The binder covers a largely nonpolar surface of ATP synthase subunit delta from Sulfurihydrogenibium sp., where helices flank strands and loops. All structures and binding outcomes here are computed predictions, and none comes from an experiment.

Target: MKIDKKYFRKVVNEIIAKTDKSEENLLKISSILDILNKLFKENQTFRNIVLNPKASMEDKEKLMEKVLSALGVDAEISKLLIKIVKDKKANIFKELNKVFKFEVEKFFGTVQGEIISAYKIDEALLNEIKSVIESKIGKKVEFTVKEDNSLIGGAVIKAGTYIIDTSVKSYLKRLESTLSRF

Starting design, a 74-residue minibinder with two helices: MDDNYTMPELDTMVFLVHLKLRKLQREKDKIIERNGGGDLPDDDQKEVDKIERKQAVFIHIYYKLIINIAKKMN

Here is the predicted structure of the unmutated complex.
């Protein structure tokens, strides 16, 4: 398969530019592109219509309009996706979501975080911690929370490379380092 | 929580709150253990309730200290 990398980046940048750059909308677009990817990889009938040089451009566009309408795609994004078919570049749908996800993660990715603590954390405190950490790293964080007193004393909070470690082991190590300088 | 504390002071305060919470948990576990892990007499249930209220206060303090640490980190 011949891949026009310049065309790929142009399309992805246009999608990002025409989208409200909220995490919710970017995830919605990724979901839509994943469905299109599956259609192009796994549905021979769909592929044979959209990629068939003997099918009229009007028929290709009508099929795309029906599919995108069924998926709930807004009008501006639909126009961009249909334009790919008009440009005779529909083969990029096989890889478009992969490239889109890669570009989105470069600029707007949600960070996967983890809180491991000996103590329960209520929703209000969790949201306050989340807000402060999101402010520090400039990205949204999705936390997995684990209550585990047997493995660590205190709490460890991780979000990407950002770490808060209030474990007893880490405290004693820092204290030992301080005392060795006296 | 006061935001004028230094990072070493906050670090020490978090450690001390953790030690208090472990002490409260051991006190609660003793009451439960002397009753075989089953239902508690009314006086023992009242004592457990007091311990749990103290635990809730110190857990809240613990996380407010962590929030303060998070605000001070680069």
């Amino acid at each position: 398969m011949k891949i026009d990398k310049k065309y790929f980046r142009k399309v992805v940048n246009e999608i990002i530019a025409k989208t409200d750059k909220s995490e919710e909308n970017l995830l919605k677009i990724s979901s839509i592109l994943d469905i299109l990817n599956k259609l192009f990889k796994e549905n021979q009938t769909f592929r044979n219509i959209v990629l068939n040089p003997k099918a009229s451009m009007e028929d290709k566009e009508k099929l795309m309009e029906k599919v995108l309408s069924a998926l709930g795609v807004d009008a501006e994004i639909s126009k961009l996706l249909i334009k790919i078919v008009k440009d005779k570049k529909a083969n990029i749908f096989k890889e478009l979501n992969k490239v889109f996800k890669f570009e989105v993660e470069k600029f707007f990715g949600t960070v996967q975080g983890e809180i491991i603590s000996a103590y329960k954390i209520d929703e209000a405190l969790l949201n306050e911690i989340k807000s402060v950490i999101e402010s520090k790293i400039g990205k949204k964080v999705e936390f997995t929370v684990k209550e585990d007193n047997s493995l660590i004393g205190g709490a460890v909070i991780k979000a990407g490379t950002y770490i808060i470690d209030t474990s007893v082991k880490s405290y004693l190590k820092r204290l030992e380092s301080t005392l060795s300088r006296f | 929580m006061d935001d004028n504390y230094t990072m070493p002071e906050l670090d020490t305060m978090v450690f001390l709150v953790h030690l208090k919470l472990r002490k409260l948990q051991r006190e609660k576990d003793k009451i439960i253990e002397r009753n075989g892990g089953g239902d508690l007499p009314d006086d023992d249930q009242k004592e457990v309730d007091k311990i749990e209220r103290k635990q809730a206060v110190f857990i809240h303090i613990y996380y407010k200290l962590i929030i303060n640490i998070a605000k001070k980190m680069n």

Residues numbered above 100 belong to the target, and the others named here to the binder. Each candidate is built on the baseline, the best design so far, and compared with it.

The first candidate changes Tyr63 to Phe, Ile67 to Val and Ala70 to Gln. Tyr63 hydrogen-bonds to Ser117 and the Tyr119 backbone, Ile67 touches Glu128 and Ile129, and Ala70's backbone bonds to Tyr162. It ranks far worse. No reliable complex emerges, so the cause is unclear.

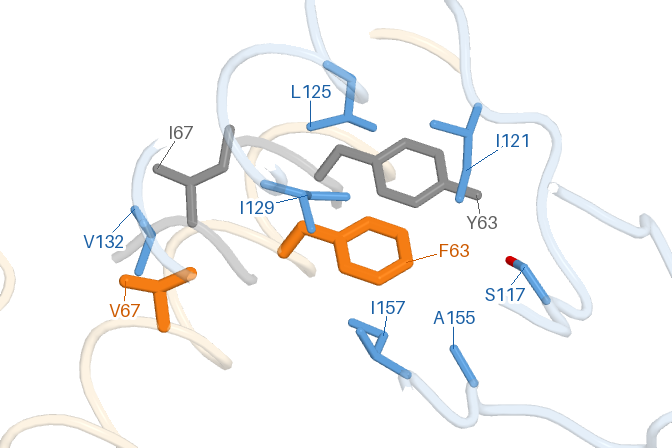
Tyr63 to Phe and Ile67 to Val near Ser117 and Ile129, with old side chains gray, new ones orange and target residues blue. Throughout, dashed lines are the polar contacts of just the one model drawn; a bond that most other predictions lack is treated as absent in the text.

Next come Thr12 to Val, Tyr62 to Phe and Met73 to Leu. Thr12 hydrogen-bonds to Tyr171, Tyr62 bonds to Thr166 and the Ala155 backbone, and Met73 lies against Tyr162 and Ile164. Binding is predicted to weaken. Leu73 preserves its contacts, but Val12 and Phe62 lose those hydrogen bonds, a possible cost.

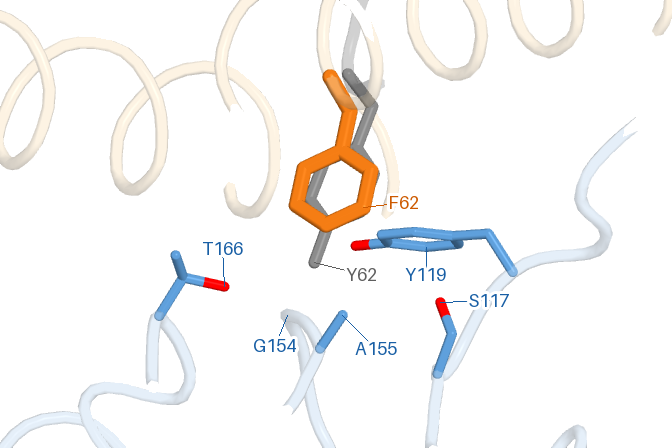
Tyr62 to Phe beside Ala155 and Thr166.

Thr12 to Ile and Tyr62 to Ile alter the same hydrogen-bonding residues, joined by Ile66 to Leu against Thr166. This ranks far worse, with a placement too uncertain to explain why.

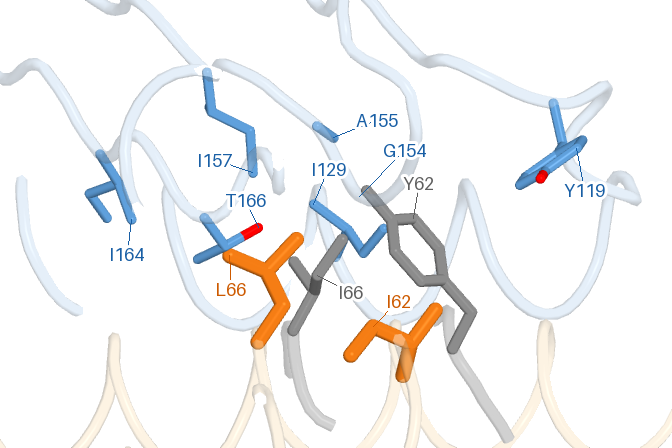
Ile66 to Leu and Tyr62 to Ile near Tyr119 and Thr166.

Another candidate combines His60 to Tyr, Tyr62 to Phe and Tyr63 to Trp. His60 grazes Leu125, while both tyrosines touch Tyr119. It ranks better and becomes the baseline. Tyr60 rests on Leu125, and Trp63 reaches Ile115, Ile129 and Ala155 while bonding to the Lys120 backbone. The larger rings probably bury more nonpolar surface, and the hydroxyl at 62 appears dispensable here.

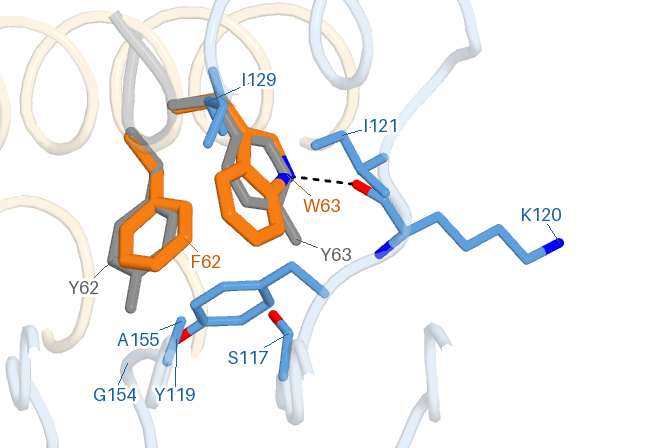
Tyr63 to Trp and Tyr62 to Phe among Tyr119, Lys120, Ile129 and Ala155.

Val14 to Ala, Ile59 to Leu, Phe62 to His and Met73 to Leu follow. Val14 brushes Thr166, Ile59 and Phe62 touch Tyr119, and Met73 meets Ile164. The set ranks worse. His62 gains a hydrogen bond to Thr166 but leaves Ala155, suggesting that a smaller, polar ring fills this spot less well.

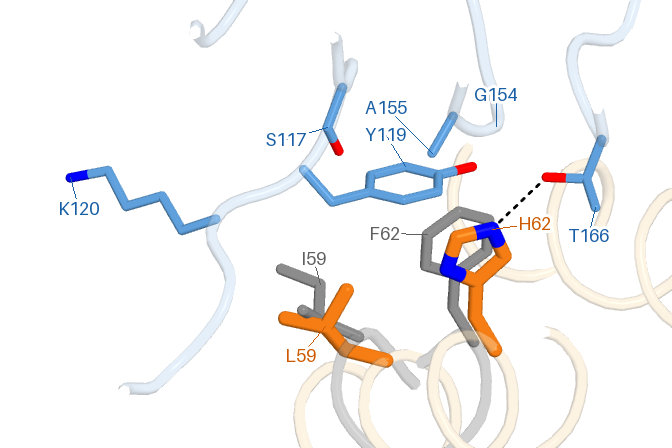
Phe62 to His and Ile59 to Leu around Tyr119, Ala155 and Thr166.

His18 to Asn comes with Arg22 to Met, Ile66 to Val and Met73 to Leu. His18 hydrogen-bonds to Tyr119, Arg22 has no stable partner, Ile66 touches Thr166 and Met73 touches Ile164. These replacements are predicted to strengthen binding, and all enter the baseline. Asn18 keeps the Tyr119 bond and adds bonds to the backbone of Gly154 and Thr166. Met22 covers Ile152, Leu73 meets Tyr162 and Ile164, and Val66 makes only light contact. The amide's fit to the backbone and the added nonpolar packing may both help.

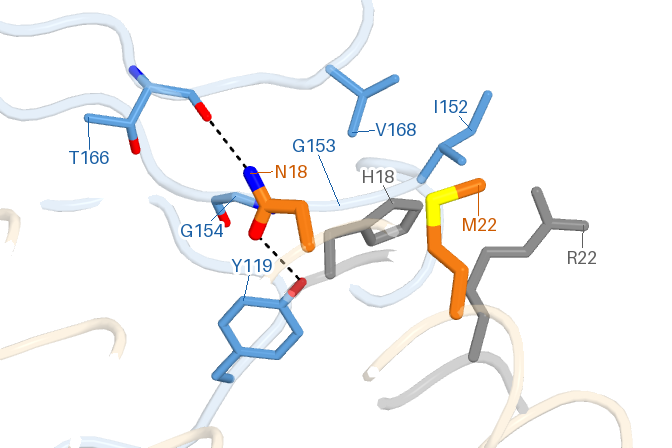
His18 to Asn and Arg22 to Met near Ile152, Gly154 and Thr166.

The next replacements are Thr12 to Ile, Phe15 to Tyr, Phe62 to Leu and Lys71 to Pro. Thr12 grazes Tyr171, Phe15 sits among Val168, Tyr171 and Leu172, Phe62 covers Gly154 and Ala155, and Lys71 touches Val132. Predicted binding weakens sharply, leaving no dependable model of the complex. Proline may disrupt the second helix, though its effect is not isolated.

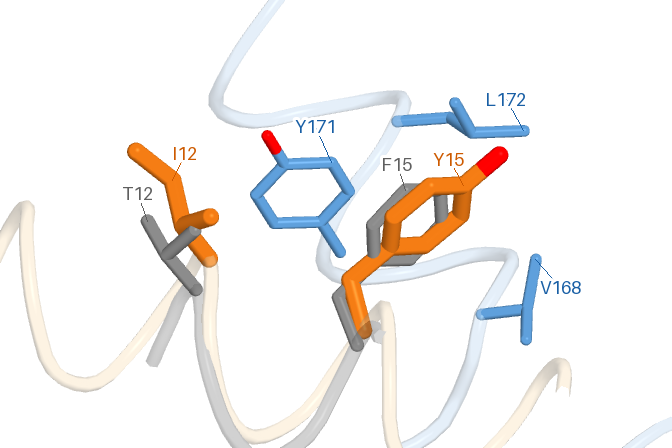
Phe15 to Tyr and Thr12 to Ile by Val168, Tyr171 and Leu172.

Phe15 to Val, Tyr60 to Ser and Phe62 to Tyr change rings that touch Tyr171, Leu125 and Tyr119, respectively. The candidate ranks worse. Tyr62 recovers its hydrogen bonds, but Val15 loses Val168 and Leu172, Ser60 loses Leu125, and the salt bridges from Asp11 and Lys64 disappear. These losses plausibly outweigh the restored bonds.

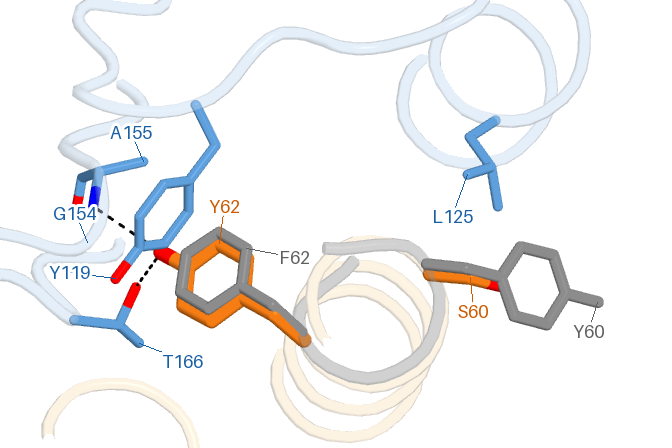
Phe62 to Tyr and Tyr60 to Ser near Leu125, Ala155 and Thr166.

Leu21 to Asp accompanies Trp63 to Phe, Ala70 to Leu and Lys71 to Arg. Leu21 touches Tyr119, Trp63 lies among Ile121, Leu125 and Ile129, Ala70 brushes Ile133, and Lys71 meets Val132. Weaker binding is predicted. Leu70 adds packing and Arg71 pairs with Glu128, but Phe63 loses Ser117, Ile129, Ala155 and the Lys120 bond, probably leaving its pocket underfilled.

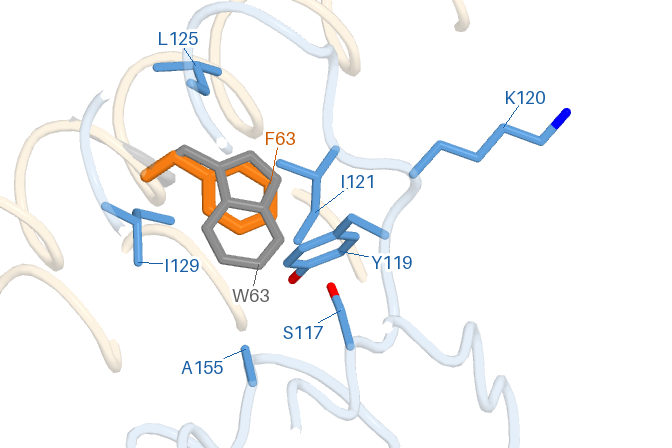
Trp63 to Phe among Lys120, Ile121, Ile129 and Ala155.

Another set is Asp11 to Asn, Phe15 to Met, Leu21 to Ile and Ile67 to Tyr. Asp11 pairs with Arg174, while the others touch Tyr171, Tyr119 and Ile129, respectively. The ranking is essentially unchanged, and the baseline stays. Asn11 disengages and Met15 keeps only Tyr171, losses perhaps offset by Tyr67 reaching Val132.

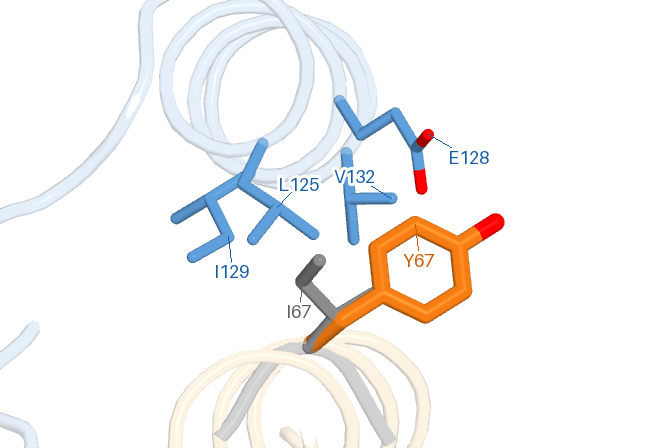
Ile67 to Tyr beside Glu128, Ile129 and Val132.

Leu21 to Phe, Lys64 to Leu and Leu73 to Met involve a Tyr119 contact, a salt bridge to Glu128, and packing against Tyr162 and Ile164. Together they rank worse. Phe21 and Met73 keep the same partners, so the lost salt bridge is the most visible explanation.

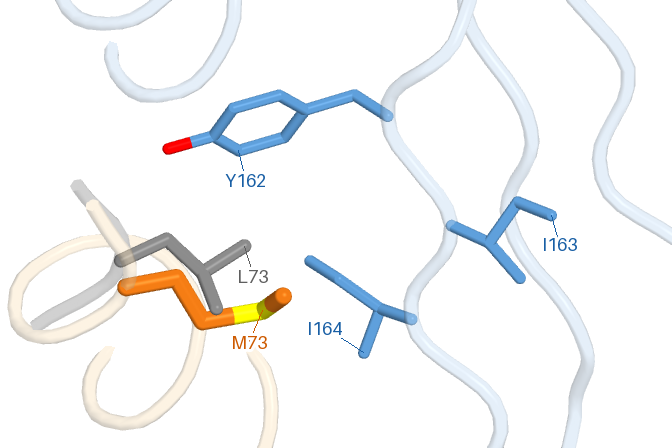
Leu73 to Met against Tyr162 and Ile164.

Lys64 to His, Ile67 to Thr, Lys71 to Gln and Leu73 to Gly change residues lying along Glu128, Ile129, Val132, Tyr162 and Ile164. They are predicted to weaken binding greatly. Gln71 retains its contacts, but His64 trades the salt bridge for Leu125, Thr67 loses Ile129, and Gly73 merely grazes Lys136. This end of the binder probably buries too little surface.

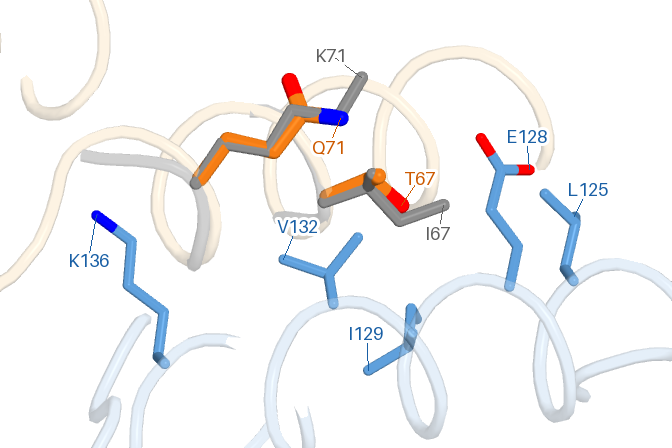
Ile67 to Thr and Lys71 to Gln along Glu128, Ile129, Val132 and Lys136.

Trp63 to Val is combined with Ile69 to Asn, Lys71 to His and Leu73 to Glu. Trp63 occupies its pocket, Ile69 skims Ile164, Lys71 touches Val132, and Leu73 covers Tyr162 and Ile164. The result ranks far worse and has no trustworthy bound structure. An emptied pocket and a charge on a nonpolar patch are possible causes.

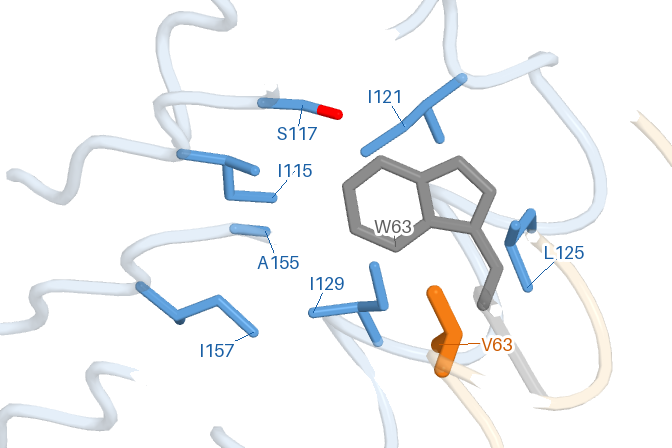
Trp63 to Val among Ile121, Leu125 and Ile129.

Asn18 to Asp, Ile67 to Lys, Ala70 to Leu and Asn74 to His come together. Asn18 bonds to Tyr119, Gly154 and Thr166, Ile67 touches Ile129, Ala70 brushes Ile133, and Asn74's backbone bonds to Tyr162. Predicted binding is much weaker. Asp18, whose charged side chain cannot donate a hydrogen bond, loses the Thr166 bond. Lys67 pairs with Glu128 but also lies against Ile129 and Val132. Partly burying either charge may be costly.

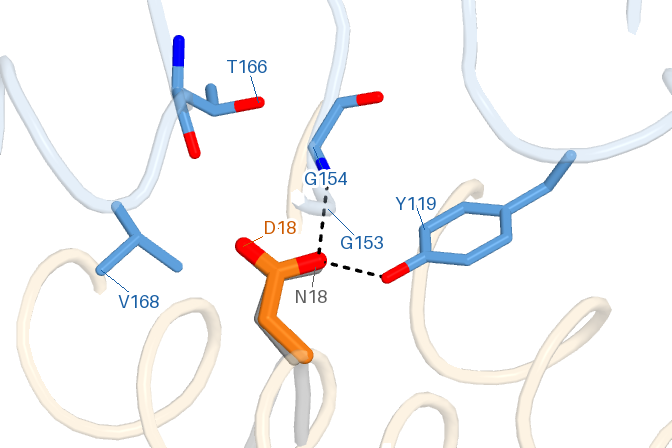
Asn18 to Asp near Tyr119, Gly154 and Thr166.

Phe15 to Ile, Ala70 to Pro and Leu73 to Ile affect packing at Tyr171, a light touch on Ile133, and packing at Ile164. This candidate ranks far worse. Its contacts cannot be assigned reliably, though proline could distort the helix.

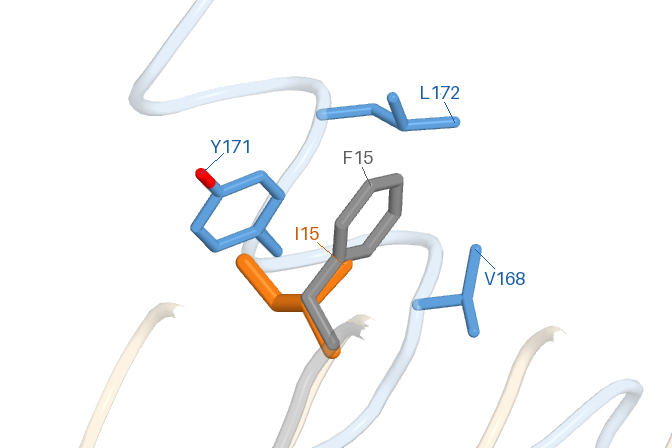
Phe15 to Ile, laid onto the baseline's pose, beside Val168, Tyr171 and Leu172.

The best design carries Asn18, Met22, Tyr60, Phe62, Trp63, Val66 and Leu73, and it ranks better than the start, with a confidently predicted interface.

Final design: MDDNYTMPELDTMVFLVNLKLMKLQREKDKIIERNGGGDLPDDDQKEVDKIERKQAVFIYIFWKLVINIAKKLN

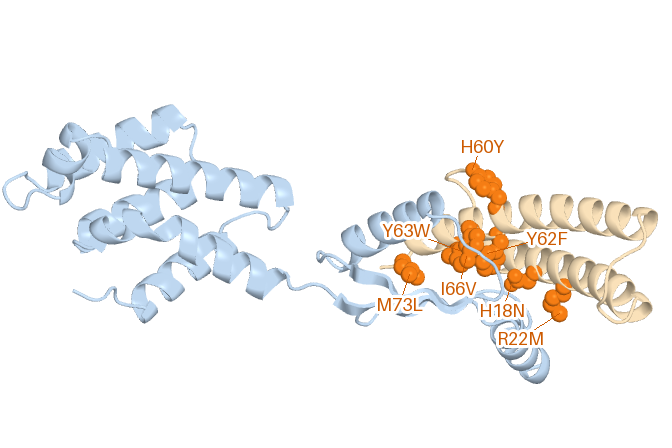
The final complex, with the target pale blue, the binder pale orange and side chains that differ from the start as orange spheres.

The predictions favor an aromatic core on the binder's second helix: Trp63 between Ile121, Leu125 and Ile129, Phe62 over Gly154 and Ala155, and Tyr60 on Leu125. On the first helix they favor a neutral amide at 18 to bond with the target's backbone, and nonpolar bulk at 15 and 22. Large hydrophobic side chains at 67 and 73 extend the interface, and Lys64 supplies a salt bridge at its edge.

Because replacements come in groups, each preference is an inference. The predictions argue against shrinking the core rings, placing charges at 18, 67 or 73, stripping the side chain from 73, and putting proline in the second helix.